Redesigning an antibody Fv against a bacterial DUF4286 family protein

The target is a DUF4286 family protein from Bacteria; the chain shown may be only one of its domains. The binder is an antibody Fv, a heavy-chain and a light-chain variable domain. Every binding verdict on this page is a prediction resting on how well a modelled interface scores; the structures are computed too, and nothing here has been measured. Residues are numbered sequentially along each chain as shown.

Target sequence: MSLYYIISCDAVPGEEENLDEFLSQRAVPFWVSQPGVRAVQVLGTILSDDSKRLIIIEVADLEDLERIQAQREHRHLRRQLLAYAGHATSQIYYTVAFVSAP

Starting design: VH: QVQLLQSGAELVRPGSSVKISCKASGYTFTNFVMHWVKQRPGQGLEWIGQIYLRRGRIHYNGNFRDKATLTADKSSSTAYMHLSSLTSEDSAVYFCARHLQLYGPLAYWGQGTLVTVSA VL: DIQMTQSPASLSVSVGETVTITCRASENLYASLIWYQQKQGKSPQLLVYAARRLADGVPSRFSGSGSGTQYSLKINSLQSEDFGSYYCQHSYKRPRTFGAGTKLEIK

Folding the sequences together gives this model.
Amino acid sequence: MSLYYIISCDAVPGEEENLDEFLSQRAVPFWVSQPGVRAVQVLGTILSDDSKRLIIIEVADLEDLERIQAQREHRHLRRQLLAYAGHATSQIYYTVAFVSAP
Amino acid sequence: QVQLLQSGAELVRPGSSVKISCKASGYTFTNFVMHWVKQRPGQGLEWIGQIYLRRGRIHYNGNFRDKATLTADKSSSTAYMHLSSLTSEDSAVYFCARHLQLYGPLAYWGQGTLVTVSA
Amino acid sequence: DIQMTQSPASLSVSVGETVTITCRASENLYASLIWYQQKQGKSPQLLVYAARRLADGVPSRFSGSGSGTQYSLKINSLQSEDFGSYYCQHSYKRPRTFGAGTKLEIK
């Protein structure tokens, strides 16, 4: 059963497109390339204030997540994120329920 | 179905200019970035630049900053590239392309527009 | 700008053989590496992205690998429809440069 590592952040004003490029072109390829990562999704909001981003990383288990977070490349990407976004928070989630619609 | 339909081939003289169109269909035009790519005959691909249509932000490859101008018409879902001060080095096929999703790899390509600069 | 060194420039191989094309970047791409196929007279087509992910509809005989500055595209059991040109591209930062390409000829 997957765990979900979910990061929430706010784009620095005026950096929304640069944040989206960073997340999509640098962060997503890094995460999805890692053993144990099953999927990566980046979500934005549907409002005139398009500053919120949610990064959802599906991993097989906590050991995989800890190994990835220990890498120099992960630390480098985390530092790069600070150029584009603030108020980053993260949590690790497990699935309580899931049913796909027909 | 995402489709990018480019304008037809151009035969032009040195020193003139040309404007290539890329008409998009099958998606919400203003939500995506449009890219332009150059391919000289028998040579590889060169990224020209991109235009983010929601806010109109443009980024150029430095090699094209004084050569290419990217614009778009949101009402017709058409992206444009204007090439100025044409030389033989500008003779190439030019492609428009869109990301698979909002960003990511370029998955949707126009058919290409051949520009021939002939003395 | 990130330099992309692609090799070989051309390759003549027979149907059924295995081919490896390499792409080296001048700096760490963090797996932001893409492979395209371009058949003669056609637009480029996406094969692989994020270094290892096959695009939808791409046969499993294609595989991408690599990390850091070194990446490869492998074609197992080459088919006649696989000849053409192959390009790597990074998407790590602007400008998004391409490798010089590999022309794959079937012999």
């Amino acid at each position: 059963m997957s765990l979900y590592y979910i990061i929430s952040c706010d784009a620095v004003p005026g950096e929304e497109e640069n944040l989206d490029e960073f997340l999509s072109q640098r962060a997503v390829p890094f995460w999805v390339s890692q053993p144990g990562v099953r999927a990566v999704q980046v979500l934005g909001t549907i409002l005139s204030d398009d500053s919120k981003r949610l990064i959802i990383i599906e991993v097989a288990d906590l050991e995989d997540l800890e190994r990835i977070q220990a890498q120099r490349e992960h630390r480098h990407l985390r530092r790069q994120l600070l150029a584009y976004a603030g108020h980053a928070t993260s949590q690790i989630y497990y699935t309580v329920a899931f049913v796909s619609a027909p | 179905q995402v489709q990018l339909l480019q304008s037809g081939a151009e035969l032009v003289r040195p020193g003139s200019s040309v404007k290539i169109s890329c008409k998009a269909s099958g998606y919400t035009f203003t939500n995506f970035v449009m890219h332009w790519v150059k391919q000289r005959p028998g040579q590889g691909l060169e990224w020209i630049g991109q235009i983010y249509l929601r806010r109109g932000r443009i980024h150029y490859n430095g090699n094209f900053r004084d050569k290419a101008t990217l614009t778009a018409d949101k009402s017709s879902s058409t992206a444009y590239m204007h090439l100025s001060s044409l030389t033989s080095e500008d003779s190439a096929v030019y492609f428009c392309a869109r990301h698979l999703q909002l960003y990511g790899p370029l998955a949707y390509w126009g058919q290409g527009t051949l520009v021939t600069v002939s003395a | 700008d990130i330099q992309m060194t692609q090799s070989p420039a051309s390759l003549s191989v027979s149907v059924g053989e295995t081919v490896t094309i390499t792409c080296r970047a001048s700096e760490n791409l963090y797996a932001s590496l893409i492979w395209y196929q371009q058949k003669q007279g056609k637009s480029p087509q996406l094969l692989v992205y994020a270094a290892r992910r096959l695009a939808d509809g791409v046969p499993s005989r294609f595989s991408g690998s690599g990390s850091g500055t070194q990446y490869s595209l492998k074609i197992n059991s080459l088919q006649s429809e696989d000849f053409g040109s192959y390009y790597c591209q990074h998407s790590y930062k602007r400008p998004r440069t391409f490798g010089a390409g590999t022309k794959l000829e079937i012999k």

The starting design sits on a largely helical, acid-rich face of the target. From CDR-H2, heavy-chain R54 forms a salt bridge with target D50, R55 with E16, and R57 with E17; R57 also hydrogen-bonds to the backbone of G14. Heavy-chain Y52 lies against E17, and Q50 hydrogen-bonds to E21. In CDR-H3, Y103 packs on D20, E21 and S24, while the backbone of G104 hydrogen-bonds to Q25. The light chain covers a more mixed patch. Its Y30 (CDR-L1) packs on F30, E73, H76 and L77, CDR-L2 runs along P29, V32 and S33, and in CDR-L3 both R94 and R96 form salt bridges with E21. Each candidate below changes one or two residues of the working design, which at first is this starting design.

The first candidate is heavy-chain H99S/light-chain Y30M. It underperforms the working design in silico by a wide margin, so the working design stays. Heavy-chain H99, in CDR-H3, has only a marginal contact with target Q25, whereas light-chain Y30 packs broadly on F30, E73, H76 and L77 and pairs backbone to backbone with F30. The model gives no reliable placement for the pair of mutations. Losing the tyrosine's aromatic ring is a likely contributor, but the two changes are not separated.

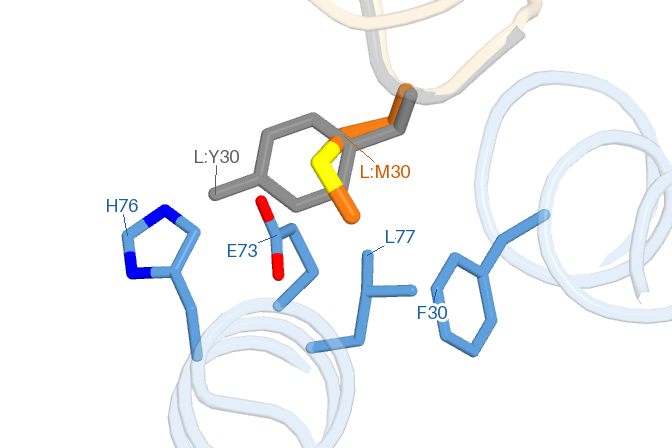
Light-chain Y30M laid onto the earlier design's pose, with the old side chain in gray, the new one in orange and target residues F30, E73, H76 and L77 in blue. Only one of the repeated predictions is pictured each time, with dashes for its possible hydrogen bonds; the text goes by what most predictions agree on, which may be fewer bonds.

Heavy-chain H99P changes the same CDR-H3 position alone. Predicted binding is essentially unchanged, and the working design is kept. P99 has no steady contact with the target, and H99 had little to lose. Nearby contacts reshuffle: heavy-chain Y103 gains a hydrogen bond to E17, while R57 loses its bond to the backbone of G14. The side chain at 99 probably matters little to the interface.

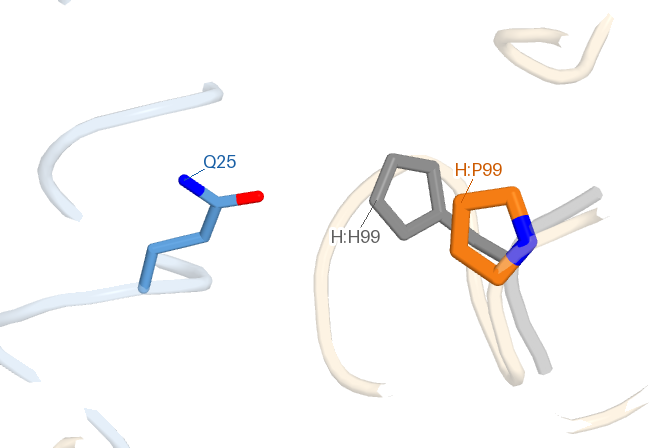
Heavy-chain H99P beside target residue Q25.

Next comes heavy-chain R54G, in CDR-H2. Computed binding goes down sharply, and the mutation is dropped. R54 forms a salt bridge with target D50, and glycine has no side chain to replace it. The likely reason is the loss of a positive charge facing an acid, though the variant's own pose is too uncertain to read in detail.

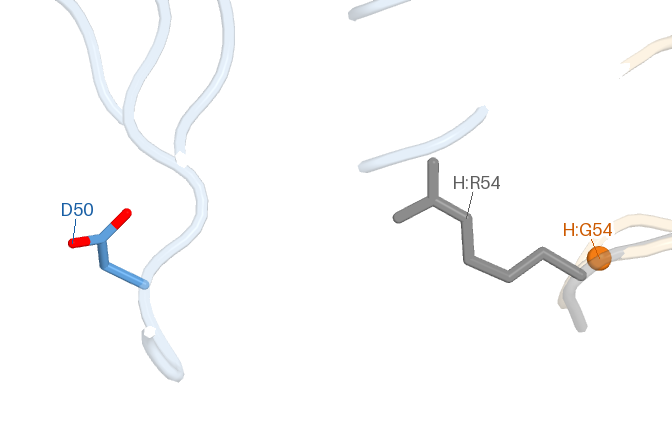
Heavy-chain R54G beside target residue D50.

Heavy-chain G104P alters the CDR-H3 residue whose backbone hydrogen-bonds to target Q25. This candidate underperforms in silico by a large margin, leaving the working design as it was. Proline is bulkier than glycine and stiffens the backbone, which may spoil a contact made by the backbone itself. No trustworthy pose is predicted to show what replaces it.

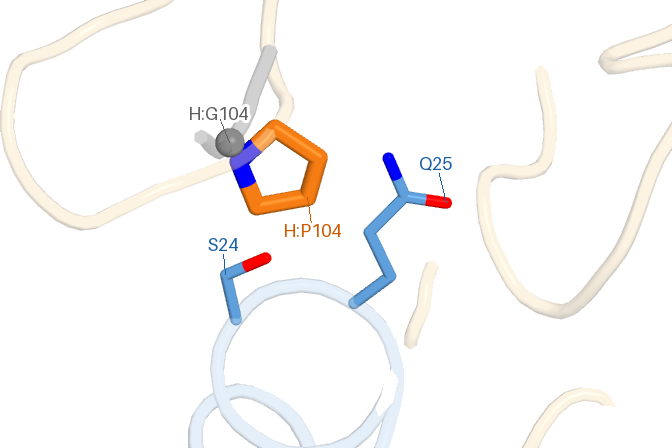
Heavy-chain G104P beside target residues S24 and Q25.

Light-chain R94H is a single mutation in CDR-L3. Predicted binding is much reduced, and R94 stays. The arginine forms a salt bridge with target E21; histidine is shorter and mostly uncharged at neutral pH, so it is probably a weak substitute. The model does not settle on a dependable pose for H94.

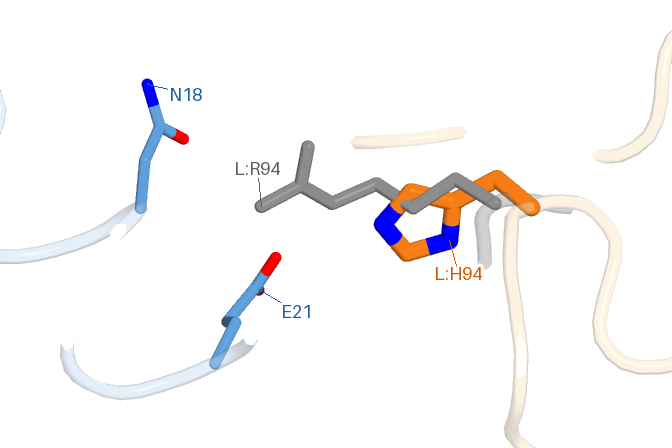
Light-chain R94H beside target residues N18 and E21.

Heavy-chain R55W/light-chain R94F replaces two arginines with large aromatics. Computed binding falls a long way, and neither mutation is carried forward. R55, in CDR-H2, has a salt bridge with target E16 and packs on E17; R94 has its salt bridge with E21. Both charges facing acids disappear together, which plausibly hurts, but this candidate cannot say how much each change costs, and its pose is unreliable.

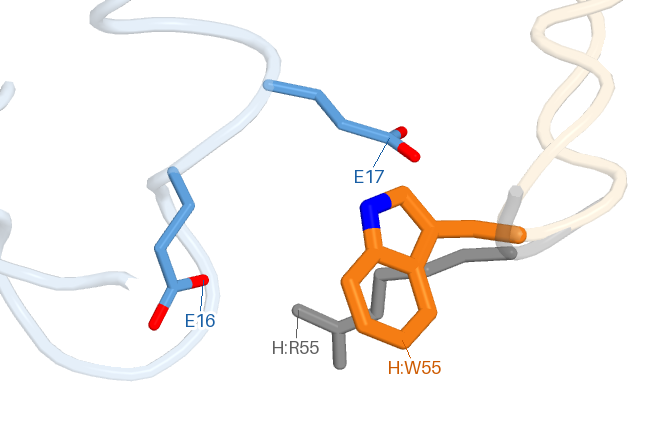
Heavy-chain R55W laid onto the earlier design's pose, beside target residues E16 and E17.

Heavy-chain R55Y/light-chain R96Y also replaces two arginines, this time with tyrosines. It outperforms the working design in silico and becomes the new one. Y55 still packs on target E17 but gives up the salt bridge with E16. Y96, in CDR-L3, exchanges a salt bridge with E21 for a hydrogen bond to Q25, while R94 remains to pair with E21. Tyrosine's mix of aromatic surface and a polar hydroxyl may suit both places, though the gain cannot be assigned to either mutation.

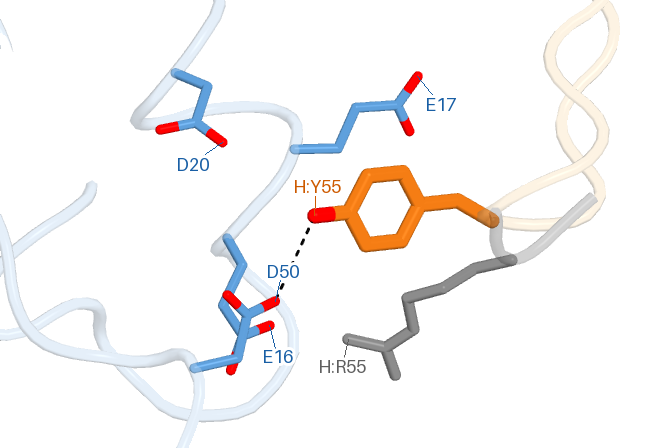
Heavy-chain R55Y beside target residues E16, E17, D20 and D50.

Heavy-chain Y52R tests a charged residue in CDR-H2. Predicted binding is about unchanged, so Y52 remains. The tyrosine packs on target E17; the arginine does so as well and adds a salt bridge, and heavy-chain R57 gains a hydrogen bond to N18. Those extra contacts bring no predicted benefit, perhaps because R57 already supplies a positive charge to E17.

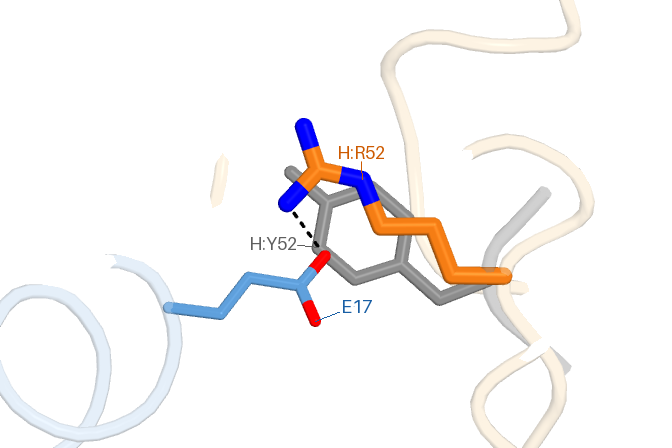
Heavy-chain Y52R beside target residue E17.

Heavy-chain Y55H/light-chain S91D changes one residue in CDR-H2 and one in CDR-L3. This candidate falls far below the working design in silico and is set aside. Y55 packs on target E17, and histidine offers a smaller ring. S91 touches Q25 through its backbone, and aspartate brings a negative charge to an acid-rich neighbourhood. Either could do harm; they are tested only together, and no reliable pose emerges.

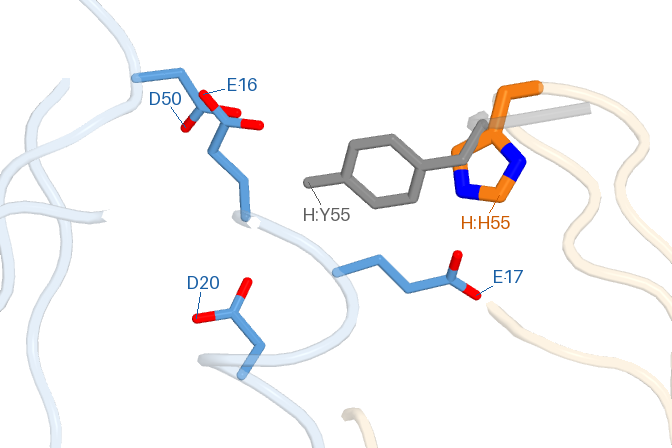
Heavy-chain Y55H laid onto the earlier design's pose, beside target residues E16, E17, D20 and D50.

Heavy-chain Y103D/light-chain Y30H removes a tyrosine from each chain. Computed binding drops heavily, and both tyrosines stay. Heavy-chain Y103 packs on target D20, E21, S24 and Q25, so an aspartate there would place negative charge next to two acids. Light-chain Y30 covers F30, E73, H76 and L77, where histidine has less aromatic surface. The charge clash is the plainer suspect, but the shares are unresolved and the modelled pose is not dependable.

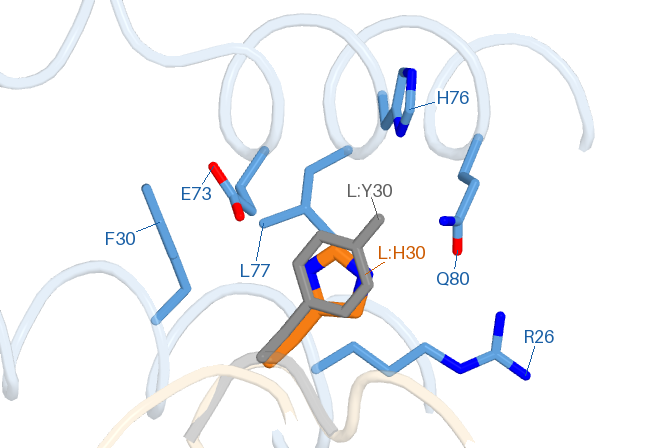
Light-chain Y30H laid onto the earlier design's pose, beside target residues R26, F30, E73, H76, L77 and Q80.

Light-chain R53Y sits in CDR-L2. Predicted binding is reduced, plainly but not drastically, and R53 is retained. On paper the contacts look better: R53 only packs on target V32, while Y53 packs there and hydrogen-bonds to its backbone. Light-chain R52 and heavy-chain H59 gain hydrogen bonds too, to the backbone of V32 and to E17. The contacts do not explain this result.

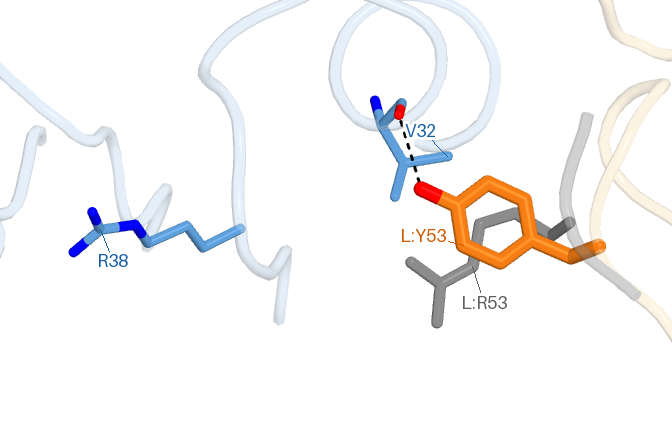
Light-chain R53Y beside target residues V32 and R38.

Light-chain S91G returns to the CDR-L3 position, now on its own. Predicted binding is improved, and G91 joins the working design. S91 makes a backbone hydrogen bond to target Q25, and G91 is left with only a slight touch there, so the contacts do not account for the gain. They do suggest that the serine side chain is dispensable, since the original bond never used it.

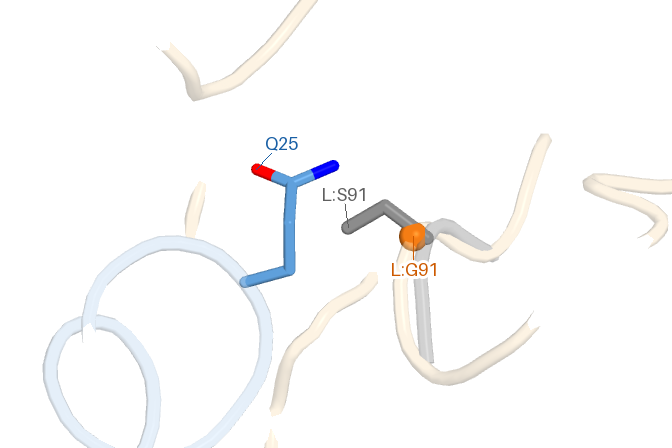
Light-chain S91G beside target residue Q25.

Heavy-chain G104A/light-chain Y30E revisits two positions at once. It underperforms by a wide margin in silico, and the working design does not change. G104 holds target Q25 through its backbone; Y30 packs on F30, E73, H76 and L77 and also hydrogen-bonds to H76. A glutamate at 30 would set a negative charge near E73 and lose the aromatic ring, a likely problem. Whether the small step to alanine matters cannot be told, and the pose is again uncertain.

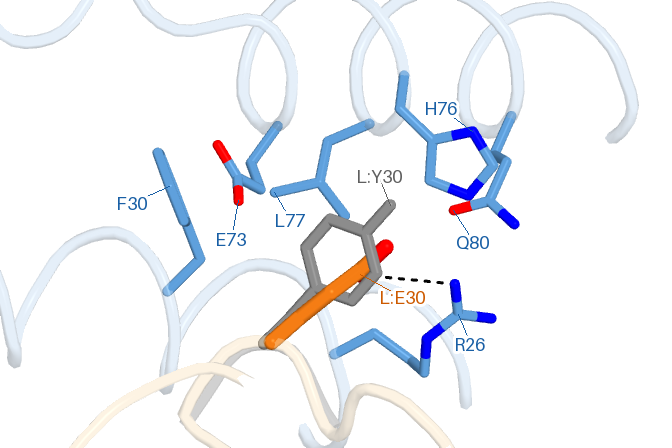
Light-chain Y30E beside target residues R26, F30, E73, H76, L77 and Q80.

Heavy-chain Y52N tries a small polar side chain in CDR-H2. Computed binding goes up by a large step, and this candidate becomes the working design. N52 still packs on target E17 and now hydrogen-bonds to it. On the light chain, the backbone of G91 regains its hydrogen bond to Q25, and Y96 bonds to Q25 as well. Heavy-chain R57 loses its salt bridge with E17, and light-chain R53 its packing on V32. A compact, polar, uncharged residue probably fits beside E17 better than a bulky one.

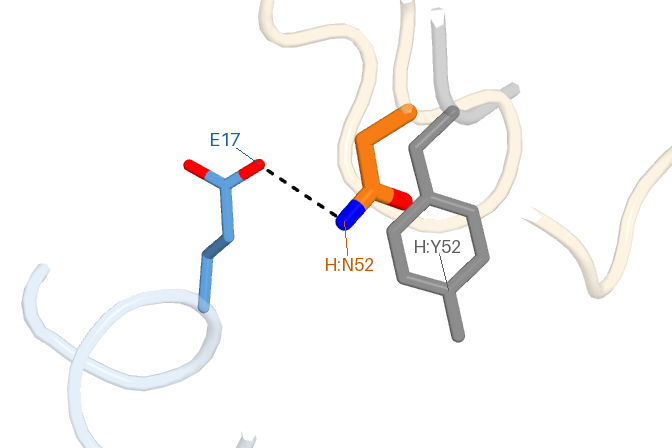
Heavy-chain Y52N beside target residue E17.

Heavy-chain H59F, also in CDR-H2, swaps a polar ring for a greasy one. Predicted binding is reduced, and H59 is kept. H59 hydrogen-bonds to target E17, while F59 makes only glancing contact with it. Phenylalanine cannot form that side-chain bond, which is the likely cost. Heavy-chain R57 recovers its salt bridge with E17, but that does not make up the difference.

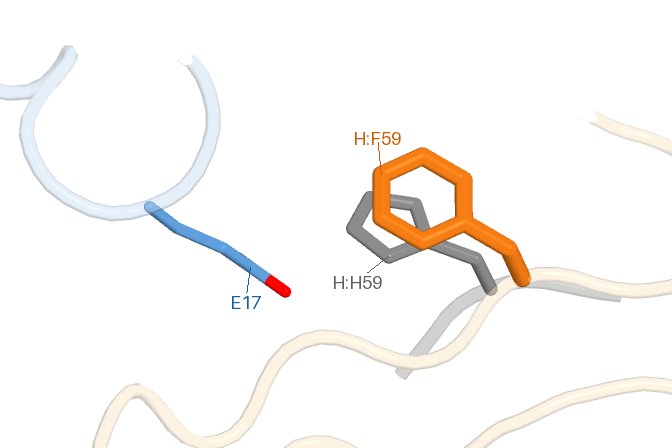
Heavy-chain H59F beside target residue E17.

Heavy-chain N52S/light-chain R94L pairs a small change in CDR-H2 with a loss of charge in CDR-L3. The candidate does far worse than the working design in silico, and N52 and R94 both stay. S52 keeps the hydrogen bond to target E17 but not the packing; L94 barely reaches E21 and has no salt bridge. Losing the arginine's charge is the likelier main cause, given that R94H fails in the predictions by itself, but the serine's share is unknown.

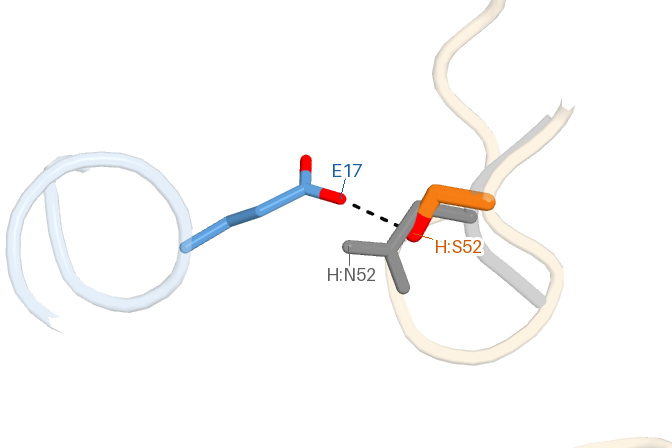
Heavy-chain N52S beside target residue E17.

The best design overall is therefore the one reached with Y52N. It carries heavy-chain Y52N and R55Y with light-chain S91G and R96Y, it outperforms the starting design by a wide margin in silico, and its modelled interface is a confident one.

Final design: VH: QVQLLQSGAELVRPGSSVKISCKASGYTFTNFVMHWVKQRPGQGLEWIGQINLRYGRIHYNGNFRDKATLTADKSSSTAYMHLSSLTSEDSAVYFCARHLQLYGPLAYWGQGTLVTVSA VL: DIQMTQSPASLSVSVGETVTITCRASENLYASLIWYQQKQGKSPQLLVYAARRLADGVPSRFSGSGSGTQYSLKINSLQSEDFGSYYCQHGYKRPYTFGAGTKLEIK

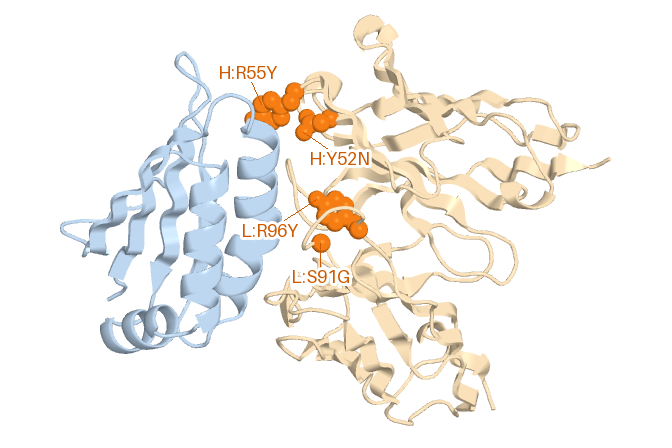
The whole final complex, with the target in pale blue, the binder in pale orange and the side chains that differ from the start shown as orange spheres.

What this target wants, as far as the predictions go, is a binder that answers its acids selectively. Two arginines carry the clearest charge pairs: heavy-chain R54 with D50 and light-chain R94 with E21. Losing either one alone is costly in the model, and the R94 replacements tried (H, F and L) all go with large drops, although F and L come with a second mutation.

More positive charge is not automatically better. Around E17, the predictions favor small and polar over big or greasy: N at heavy-chain 52 beats Y, R at 52 adds a salt bridge without a gain, and H at 59 is preferred to F. At heavy-chain 55 and light-chain 96, tyrosine is favored over arginine as a pair, with the credit unshared. In the final model Y55 packs on E16, E17 and D20 and hydrogen-bonds to D20 and R53, while Y96 hydrogen-bonds to E21 and Q25. W and H at 55 appear only in poor double mutants, so they are doubtful rather than excluded.

Light-chain Y30 looks like the aromatic anchor over F30, E73, H76 and L77. M, H and E there all accompany large predicted losses, though never alone. Heavy-chain Y103 is best left as it is, and an acid there is a poor bet beside D20 and E21. Q25 is held largely through the binder's backbone, so glycine is the safe choice at heavy-chain 104, where proline is clearly disfavored, and at light-chain 91, where it improves on serine. Heavy-chain 99 tolerates proline and seems to have little influence. Light-chain R53 is worth keeping over tyrosine, for reasons the contacts do not reveal.